Mutational analysis of an antibody Fv designed against FtsK

The target is the cell division protein FtsK from Pseudonocardiaceae, or possibly a single domain of it. The site is a helical surface that includes A11, S15, I16, E35, L36, P38, T92 and I95, bordered by loops bearing the acidic D2, D3, E5 and D99 and the basic R37.
Target sequence: MDDVEGSTLLADIASIFGADEDKLWSETVVSRLAELRPSVYGPWAEQESKAMAAQLAATLKPYGVRTGQVWGTDSATGKGANRRGITRDDITGAITDGD

Starting Fv: VH: QVQLQQSDAELVKPGASVKISCKASGYTSDLGLLHWVKQKPEQGLEWIGYIISWINKPKYNEKFKGKATLTADKSSSTAYMQLNSLTSEDSAVYFCKMQYLGYWGQGTTLTVSS VL: DIVMTQSQKFMSTSLGNRVSVTCKASQNVGALVAWFQQKPGQSPKTLIYSASYRHSGVPDRFTGSGSGTDFTLTINNVQSEDLAEYFCQQEYSLPWTFGGGTKLEIK

Modelled complex:
């Protein structure tokens, strides 16, 4: 298992949310993680969007974070959609609960 | 385009406290997840901890629990590190650093002298 | 805590030469190592992240390699502006820890 330790994983995810972003699609999370640490997260981003979402969901499960439906706008097309995603609060909750 | 501006150098007496600031400006006013790092000559760099700036919740290196207190003020886009019960061992340059995008502050020199 | 060891505290070289700065982790950190350059009076500047990826704007003559416990920063065709101290850092787990630094002198 190409590993990032859980405390680093959760900090990484928290760090890639922008100021006005309280929720993100899983594919956006994975894309930004791959930019942040390509040696760990790069392989995740080489998958199709559904596989990215499944990867993120499986990885977050031990920390009690569930993915759900997130409304967002595709930056490339400008179109809105509901896709699998996570909230910023769920990530920070996992960090503070895992003290 | 993003700048992390830290407060000016401090000269303080042993036993005092100091509060060092780090303010985001430019392209974003969001500090995000912000790290603090201590640098002493010949002793290298030490990670102090980080602050989850938008909920004002810190995580500390165990070595710095009780020495450092990290806080953030979302409305002013400013994070703070308070150092207590200062000794000569606290004389160092202190940096703030954003985790995402990797921007560093310019550093704040603390000199603890009797 | 994971100890990062840079066994060479000082190195001296000439312009145009190739130098290698080494860093050893006390346990497996995968590829989660960054390298920083720090010039006198300045804040650190990221050169390499994820062991081998150059940060934006870093010249091609800087390369990083290694995984697990042994990591190397290689500077090819050393230039006068490379006079600096070089640090490794593991980002595998908290607390994040740094090597002791390697000061490069150019003669």
């Amino acid at each position: 298992m190409d590993d990032v330790e859980g405390s680093t994983l959760l900090a990484d995810i928290a760090s890639i949310f922008g100021a006005d972003e309280d929720k993100l699609w899983s594919e956006t999370v994975v894309s930004r993680l791959a930019e942040l640490r390509p040696s760990v997260y790069g392989p995740w981003a080489e998958q199709e969007s559904k596989a990215m979402a499944a990867q993120l969901a499986a990885t977050l499960k031990p920390y009690g974070v569930r993915t759900g439906q997130v409304w967002g706008t595709d930056s490339a097309t400008g179109k809105g959609a509901n896709r699998r995603g996570i909230t910023r609060d769920d990530i920070t909750g996992a960090i503070t609960d895992g003290d | 385009q993003v700048q992390l501006q830290q407060s000016d150098a401090e000269l303080v007496k042993p036993g005092a406290s100091v509060k060092i600031s780090c303010k985001a400006s430019g392209y974003t006013s969001d500090l995000g997840l912000l790290h603090w790092v201590k640098q002493k000559p010949e002793q290298g760099l030490e990670w102090i901890g980080y602050i989850i700036s938008w909920i004002n919740k810190p995580k500390y290196n165990e070595k710095f629990k009780g020495k450092a207190t990290l806080t953030a003020d979302k409305s002013s886009s400013t994070a703070y590190m308070q150092l207590n019960s200062l000794t000569s061992e606290d004389s160092a340059v202190y940096f703030c650093k954003m985790q995402y995008l990797g921007y560093w502050g310019q550093g704040t020199t603390l000199t603890v002298s009797s | 805590d994971i100890v990062m060891t840079q066994s060479q505290k000082f190195m001296s070289t000439s312009l145009g030469n190739r130098v290698s700065v080494t860093c050893k982790a006390s346990q497996n950190v995968g590829a989660l190592v960054a390298w920083f350059q720090q010039k006198p009076g300045q804040s650190p500047k990221t050169l390499i992240y994820s062991a081998s990826y150059r940060h934006s704007g870093v010249p091609d003559r800087f390369t990083g390699s290694g995984s697990g416990t042994d990591f190397t920063l290689t500077i090819n065709n050393v230039q006068s502006e490379d006079l600096a101290e070089y640090f490794c850092q593991q980002e595998y787990s908290l607390p994040w820890t740094f090597g002791g630094g390697t000061k490069l002198e150019i003669k």

All structures and binding effects described here are computational predictions, not measurements. Numbering is sequential along each chain; binder residues are marked VH or VL, and unmarked residues belong to the target. Each candidate is compared with the parent sequence, the best design up to that point.

Hmm

1. The first candidate carries VL Y49->F in the framework and VL Y53->Q in CDR-L2, replacing two tyrosines that lie against P38. Predicted affinity is essentially unchanged, and the parent sequence is kept. Both new residues still meet P38, although VL S50 no longer rests on it, which suggests that this contact does not specifically require tyrosine.

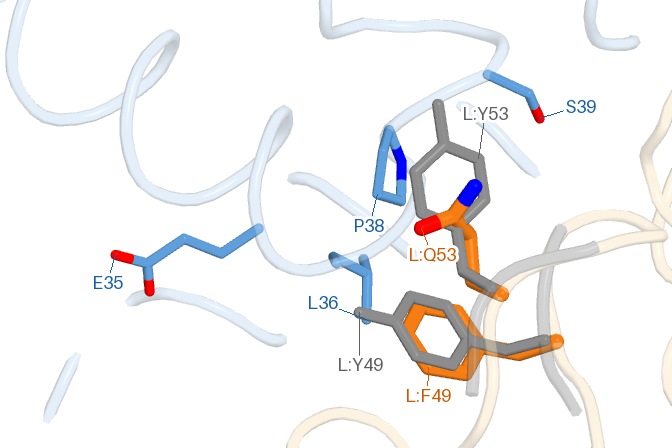
VL Y49->F and VL Y53->Q beside E35, L36, P38 and S39, with old side chains in gray, new ones in orange and target residues in blue. Each close-up shows one of several predicted models, with close polar atoms joined by dashes; the text counts only contacts that most of the models share.

2. VH D30->S alters a CDR-H1 residue hydrogen-bonded to the A19 backbone, and VH W54->F a CDR-H2 ring contacting A14, R88 and T92. The candidate is predicted to bind more tightly and becomes the parent sequence. The Fv repositions: the serine bonds to the F17 backbone, the phenylalanine meets F17 and R88, and VH K57 takes over the D99 salt bridge from VH K59. A smaller ring, or one less negative charge near an acidic target, may help.

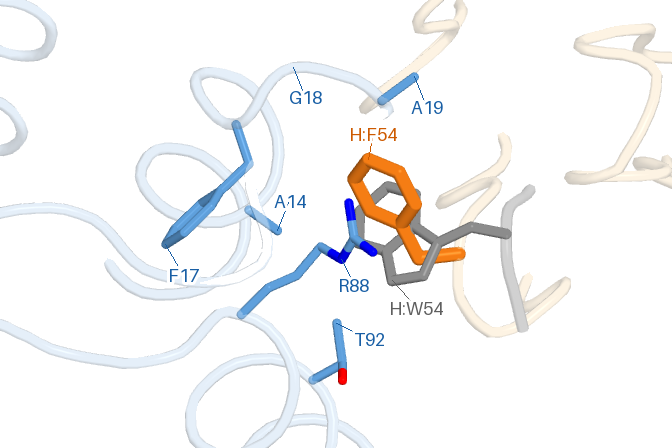
VH W54->F among A14, F17, G18, A19, R88 and T92.

3. VH K57->V replaces the CDR-H2 lysine that contacts I95 and pairs with D99, while VL W96->Y changes a CDR-L3 residue grazing R37. Predicted affinity falls sharply. The tyrosine bonds to T8 and VH K59 recovers D99, but the valine hardly reaches I95 or T96, and the displaced Fv loses its F17 contacts. Valine may be too short here.

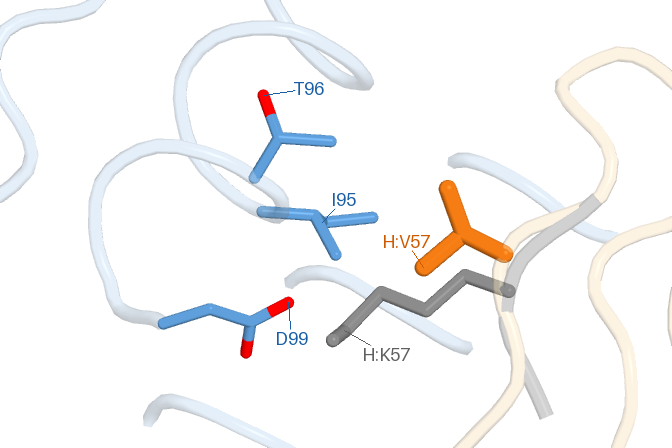
VH K57->V near I95, T96 and D99.

4. This candidate combines VH L101->P in CDR-H3 with VL A31->G and VL L32->N in CDR-L1. The first two original residues only brush E35 and S39, respectively; the third rests against V40. It ranks higher, and all three mutations are carried forward. In an altered binding position, the glycine backbone bonds to D2 and the asparagine to the D3 backbone, while the proline makes no lasting contact. Polar groups plausibly suit the target's N-terminal loop better than leucine does.

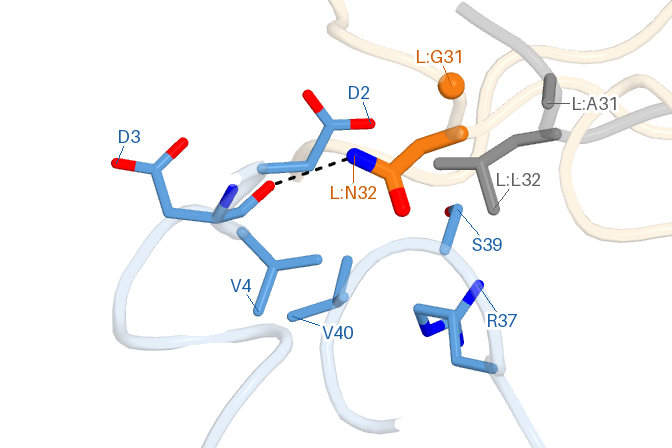
VL L32->N and VL A31->G with D2, D3, V4, R37, S39 and V40.

5. VH Y100->A truncates the CDR-H3 ring that contacts S15, I16 and L36 and bonds to E35. It comes with VL N32->D, at the D3 backbone bond, and VL Y53->W, at P38. The candidate is a far poorer predicted binder, and no reliable complex emerges. Losing the ring and placing a carboxylate beside D2 and D3 are both plausible causes.

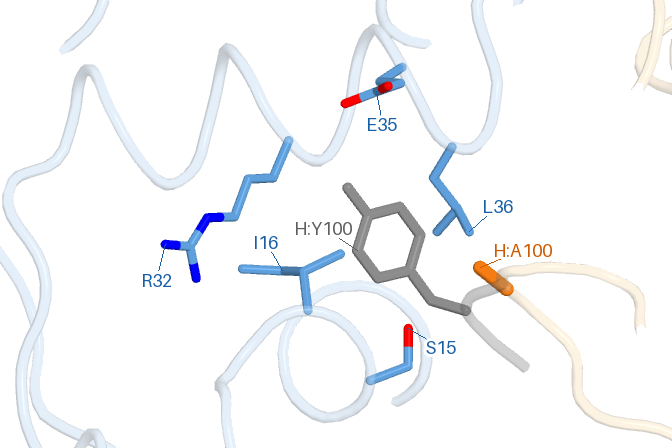
VH Y100->A with S15, I16, R32, E35 and L36.

6. In CDR-L1, VL G30->D changes a residue at the fringe of D2, and VL N32->S shortens the side chain bonded to D3. Binding is predicted to be much weaker. The Fv moves, leaving the aspartate without a stable partner and the serine only skimming S39 and V40. Serine probably cannot reach the D3 backbone, and the acidic loop may repel the added charge.

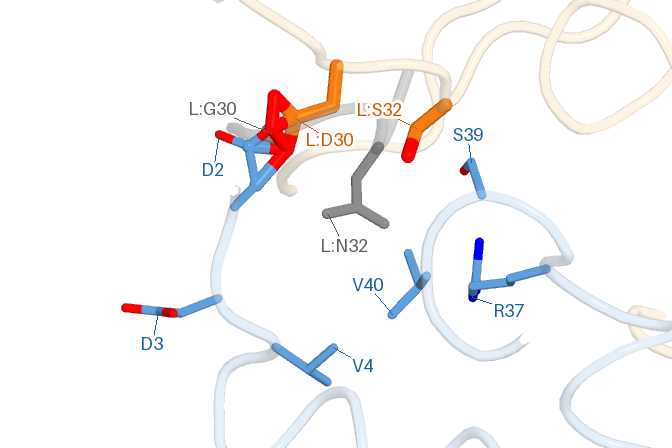
VL N32->S and VL G30->D with D2, D3, V4, R37, S39 and V40.

7. VH P58->I replaces a CDR-H2 proline marginally touching D97. VL Y92->F removes the hydroxyl from a CDR-L3 residue that lies along D3, V4 and E5 and bonds through its backbone to E5 and T8. The candidate ranks lower. The phenylalanine keeps all those contacts and the isoleucine remains peripheral. VH I52 loses T92, but the contacts offer no clear explanation.

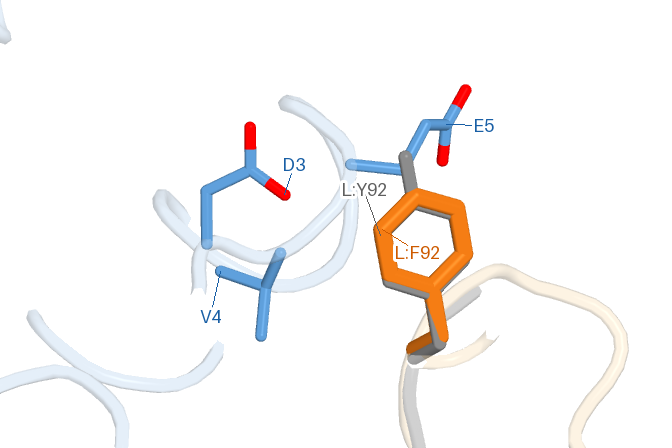
VL Y92->F beside D3, V4 and E5.

8. VH I55->M and VH K59->T alter CDR-H2 residues that respectively contact T92 and bond to the T96 backbone, while VL Y53->K replaces a ring at P38. Predicted affinity falls steeply, with no dependable binding geometry. Threonine may lack the reach of lysine, but any of the three mutations could be responsible.

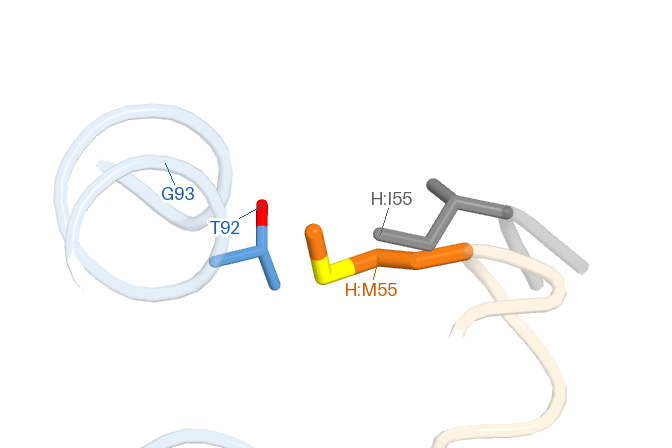
VH I55->M near T92 and G93, overlaid on the parent's pose.

9. VH S30->A changes a residue now only grazing A19, and VH F54->Y adds a hydroxyl to the ring contacting G18, A19 and R88. The candidate ranks level with the parent sequence, which is retained. The tyrosine preserves those contacts and bonds to the A19 backbone, whereas the alanine has no persistent partner. The new bond may merely replace one made to water.

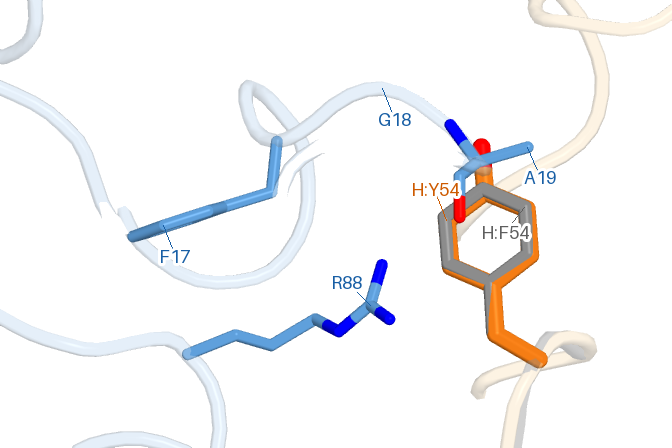
VH F54->Y with F17, G18, A19 and R88.

10. VH Y50->E in CDR-H2 and VL L94->E in CDR-L3 replace residues resting on A11 and S7, respectively. The candidate is predicted to bind far more weakly and cannot be placed on the target with confidence. Burying carboxylates against small, uncharged residues on an acidic protein is probably costly.

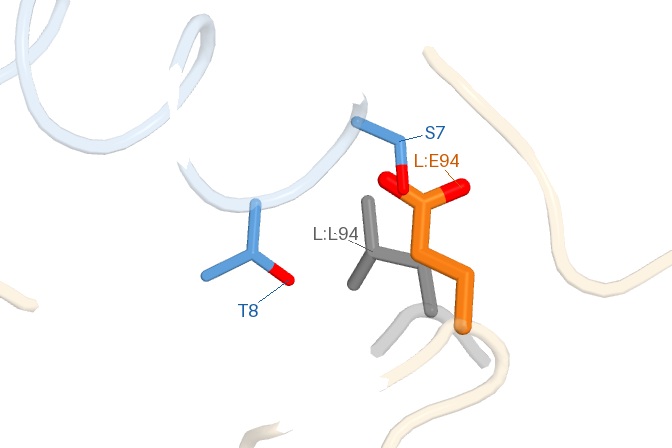
VL L94->E near S7 and T8, overlaid on the parent's pose.

11. VH L33->R replaces the CDR-H1 leucine against A11 and S15. Alongside it, VL S50->T changes the CDR-L2 serine that contacts P38 and bonds to S39, and VL Y92->W enlarges the ring along D3, V4 and E5. The candidate ranks far lower and yields no trustworthy complex. Every mutation adds bulk at an existing contact, so crowding is a reasonable inference.

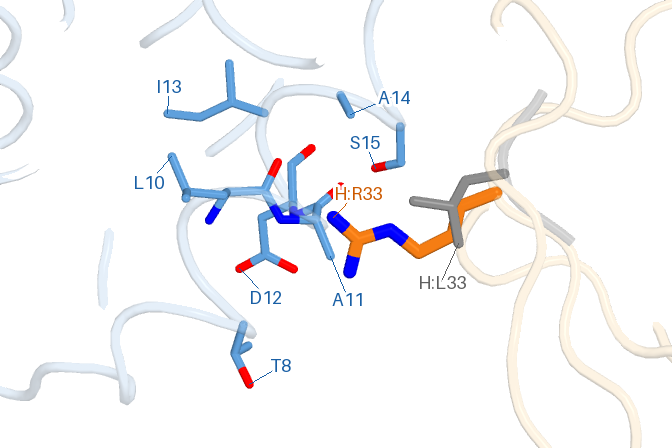
VH L33->R near T8, A11, D12 and S15, overlaid on the parent's pose.

12. VL S50->Y puts a ring in place of the serine at P38 and S39, and VL L94->M alters the S7 contact. The result is a much poorer predicted binder whose position is unresolved. Tyrosine may not fit so close to the helix, although the methionine cannot be excluded.

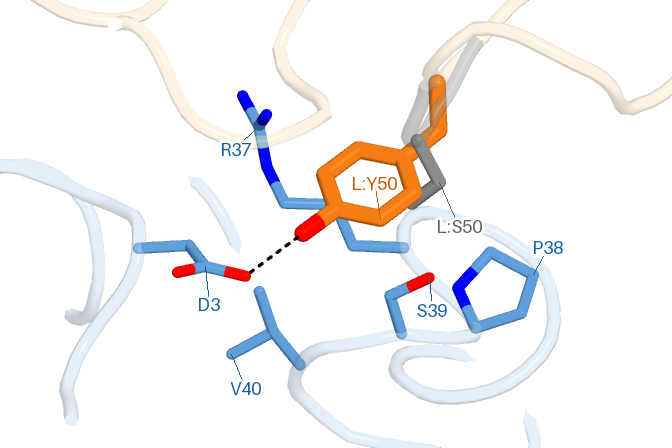
VL S50->Y with D3, R37, P38, S39 and V40.

13. VH K57->W replaces a lysine that now contacts I95 and bonds to the T92 and I95 backbones; VH P58->G removes the adjacent proline near D97. Predicted affinity rises, making this candidate the parent sequence. The tryptophan spreads across I95, T96 and D99, VH I52 gains I95, VH F54 moves to T92, and VH K59 pairs with D99. The broad ring probably covers this partly hydrophobic patch well, perhaps accommodated by the flexible glycine, which has no stable contact itself.

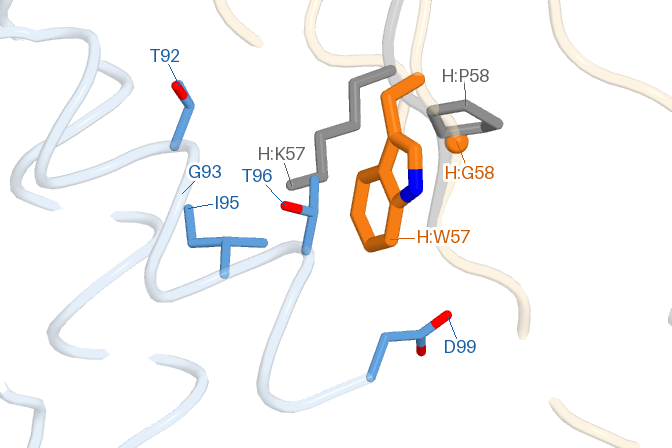
VH K57->W and VH P58->G with T92, G93, I95, T96 and D99.

14. VL G31->S and VL L94->I alter residues in faint contact with D2 and S39, and with E5, S7 and T8, respectively. VL S50->P replaces the serine bonded to S39. The candidate is predicted to bind more weakly. Yet the new serine bonds to D2 and S39, the isoleucine backbone bonds to S7, and the proline meets R37 and P38. Loss of the original S39 bond or loop strain might outweigh these gains; the contacts alone do not explain the result.

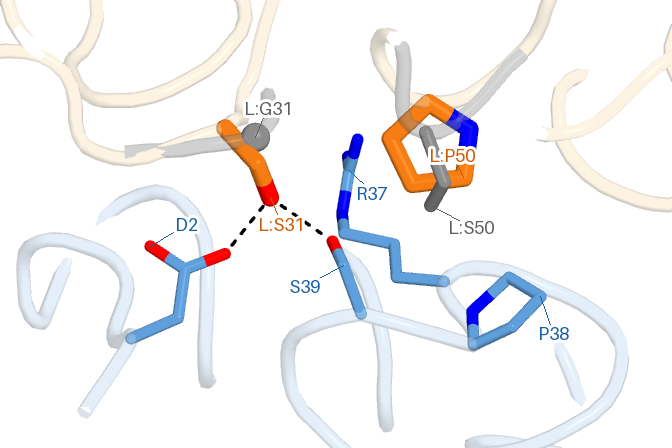
VL S50->P and VL G31->S with D2, R37, P38 and S39.

15. VH W57->K restores lysine at the I95, T96 and D99 patch, VH Y100->F removes the hydroxyl bonded to E35, and VL N32->G removes the side chain bonded to D3. Predicted affinity falls substantially. The lysine takes D99 from VH K59, both hydrogen bonds vanish, and VL Y92 loses D3 and V4. Weakening three separate regions probably compounds the cost.

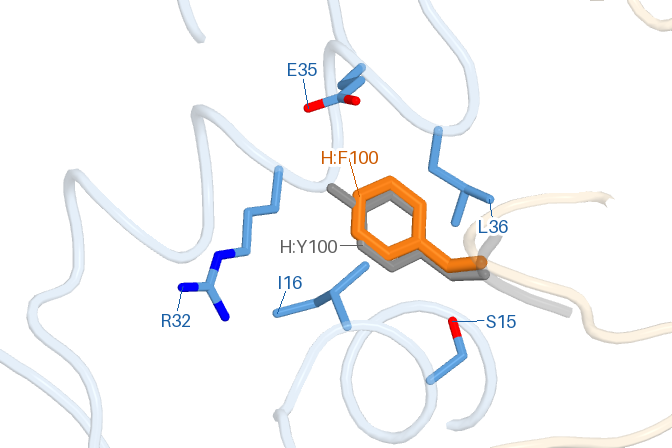
VH Y100->F with S15, I16, R32, E35 and L36.

16. VH W57->V shrinks the ring covering I95, T96 and D99, and VH Y100->F again deletes the hydroxyl at E35. This candidate is a poorer predicted binder. The valine reaches only T96; the phenylalanine keeps most neighbours but loses R32 and the E35 bond. The drop is smaller than for candidate 15, consistent with a role for the retained VL N32, although the two also differ at VH 57.

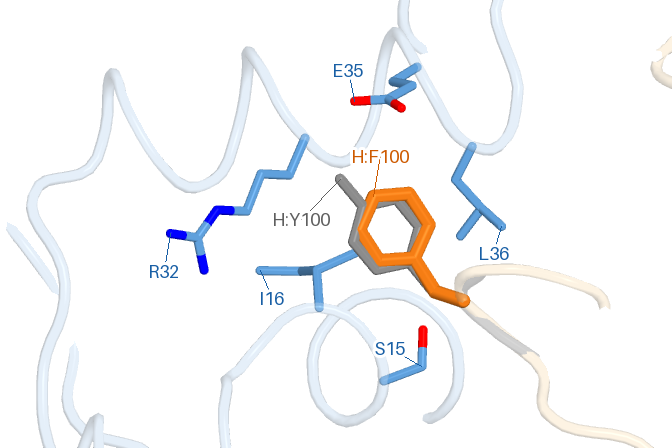
VH Y100->F among S15, I16, R32, E35 and L36.

17. VH W57->S and VL Y92->V remove the rings at I95, T96 and D99 and at D3, V4 and E5, while VL G31->L enlarges a residue skirting D2 and S39. The candidate ranks much lower. As the Fv shifts, the leucine meets S39, but the serine scarcely reaches D99 and the valine disengages, losing the backbone bonds to E5 and T8. The missing aromatic surfaces are the likely cause.

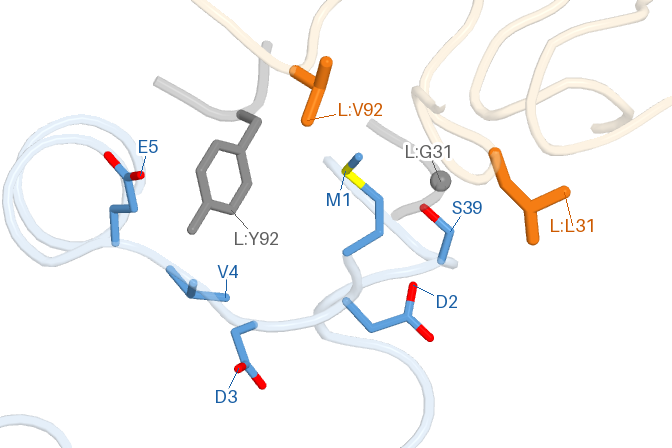
VL Y92->V and VL G31->L with D2, D3, V4, E5 and S39.

Candidate 13 is the best overall, with a confidently modelled interface and much tighter predicted binding than the starting Fv. It carries VH D30->S, VH W54->F, VH K57->W, VH P58->G, VH L101->P, VL A31->G and VL L32->N.
Final Fv: VH: QVQLQQSDAELVKPGASVKISCKASGYTSSLGLLHWVKQKPEQGLEWIGYIISFINWGKYNEKFKGKATLTADKSSSTAYMQLNSLTSEDSAVYFCKMQYPGYWGQGTTLTVSS VL: DIVMTQSQKFMSTSLGNRVSVTCKASQNVGGNVAWFQQKPGQSPKTLIYSASYRHSGVPDRFTGSGSGTDFTLTINNVQSEDLAEYFCQQEYSLPWTFGGGTKLEIK

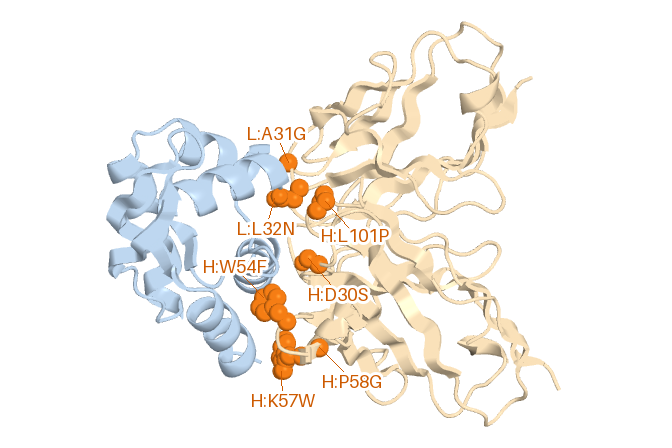
The final complex, with the target in pale blue, the binder in pale orange and side chains that differ from the start as orange spheres.

Because mutations always occur in groups, preferences at single positions remain inferences. The predictions favor three aromatic anchors: VH W57 over I95 and T96, VH Y100 against I16 and L36 with its hydroxyl at E35, and VL Y92 along D3, V4 and E5. They also favor hydrophobic VH L33, VH Y50, VH I52 and VH I55 against A11, T92 and I95, and phenylalanine or tyrosine at VH 54 near R88. The preferred polar contacts are VL N32 to the D3 backbone and the small VL S50 to S39, while VH Q99 bonds to D12, and VH K59 and VL E91 pair with D99 and R37. VL 49 and VL 53 tolerate some variation. The predictions disfavor new acidic residues facing the target's N-terminal region, added bulk at VH 33 or VL 50, and small replacements for the aromatic anchors; extra hydrogen bonds alone do not ensure higher predicted affinity.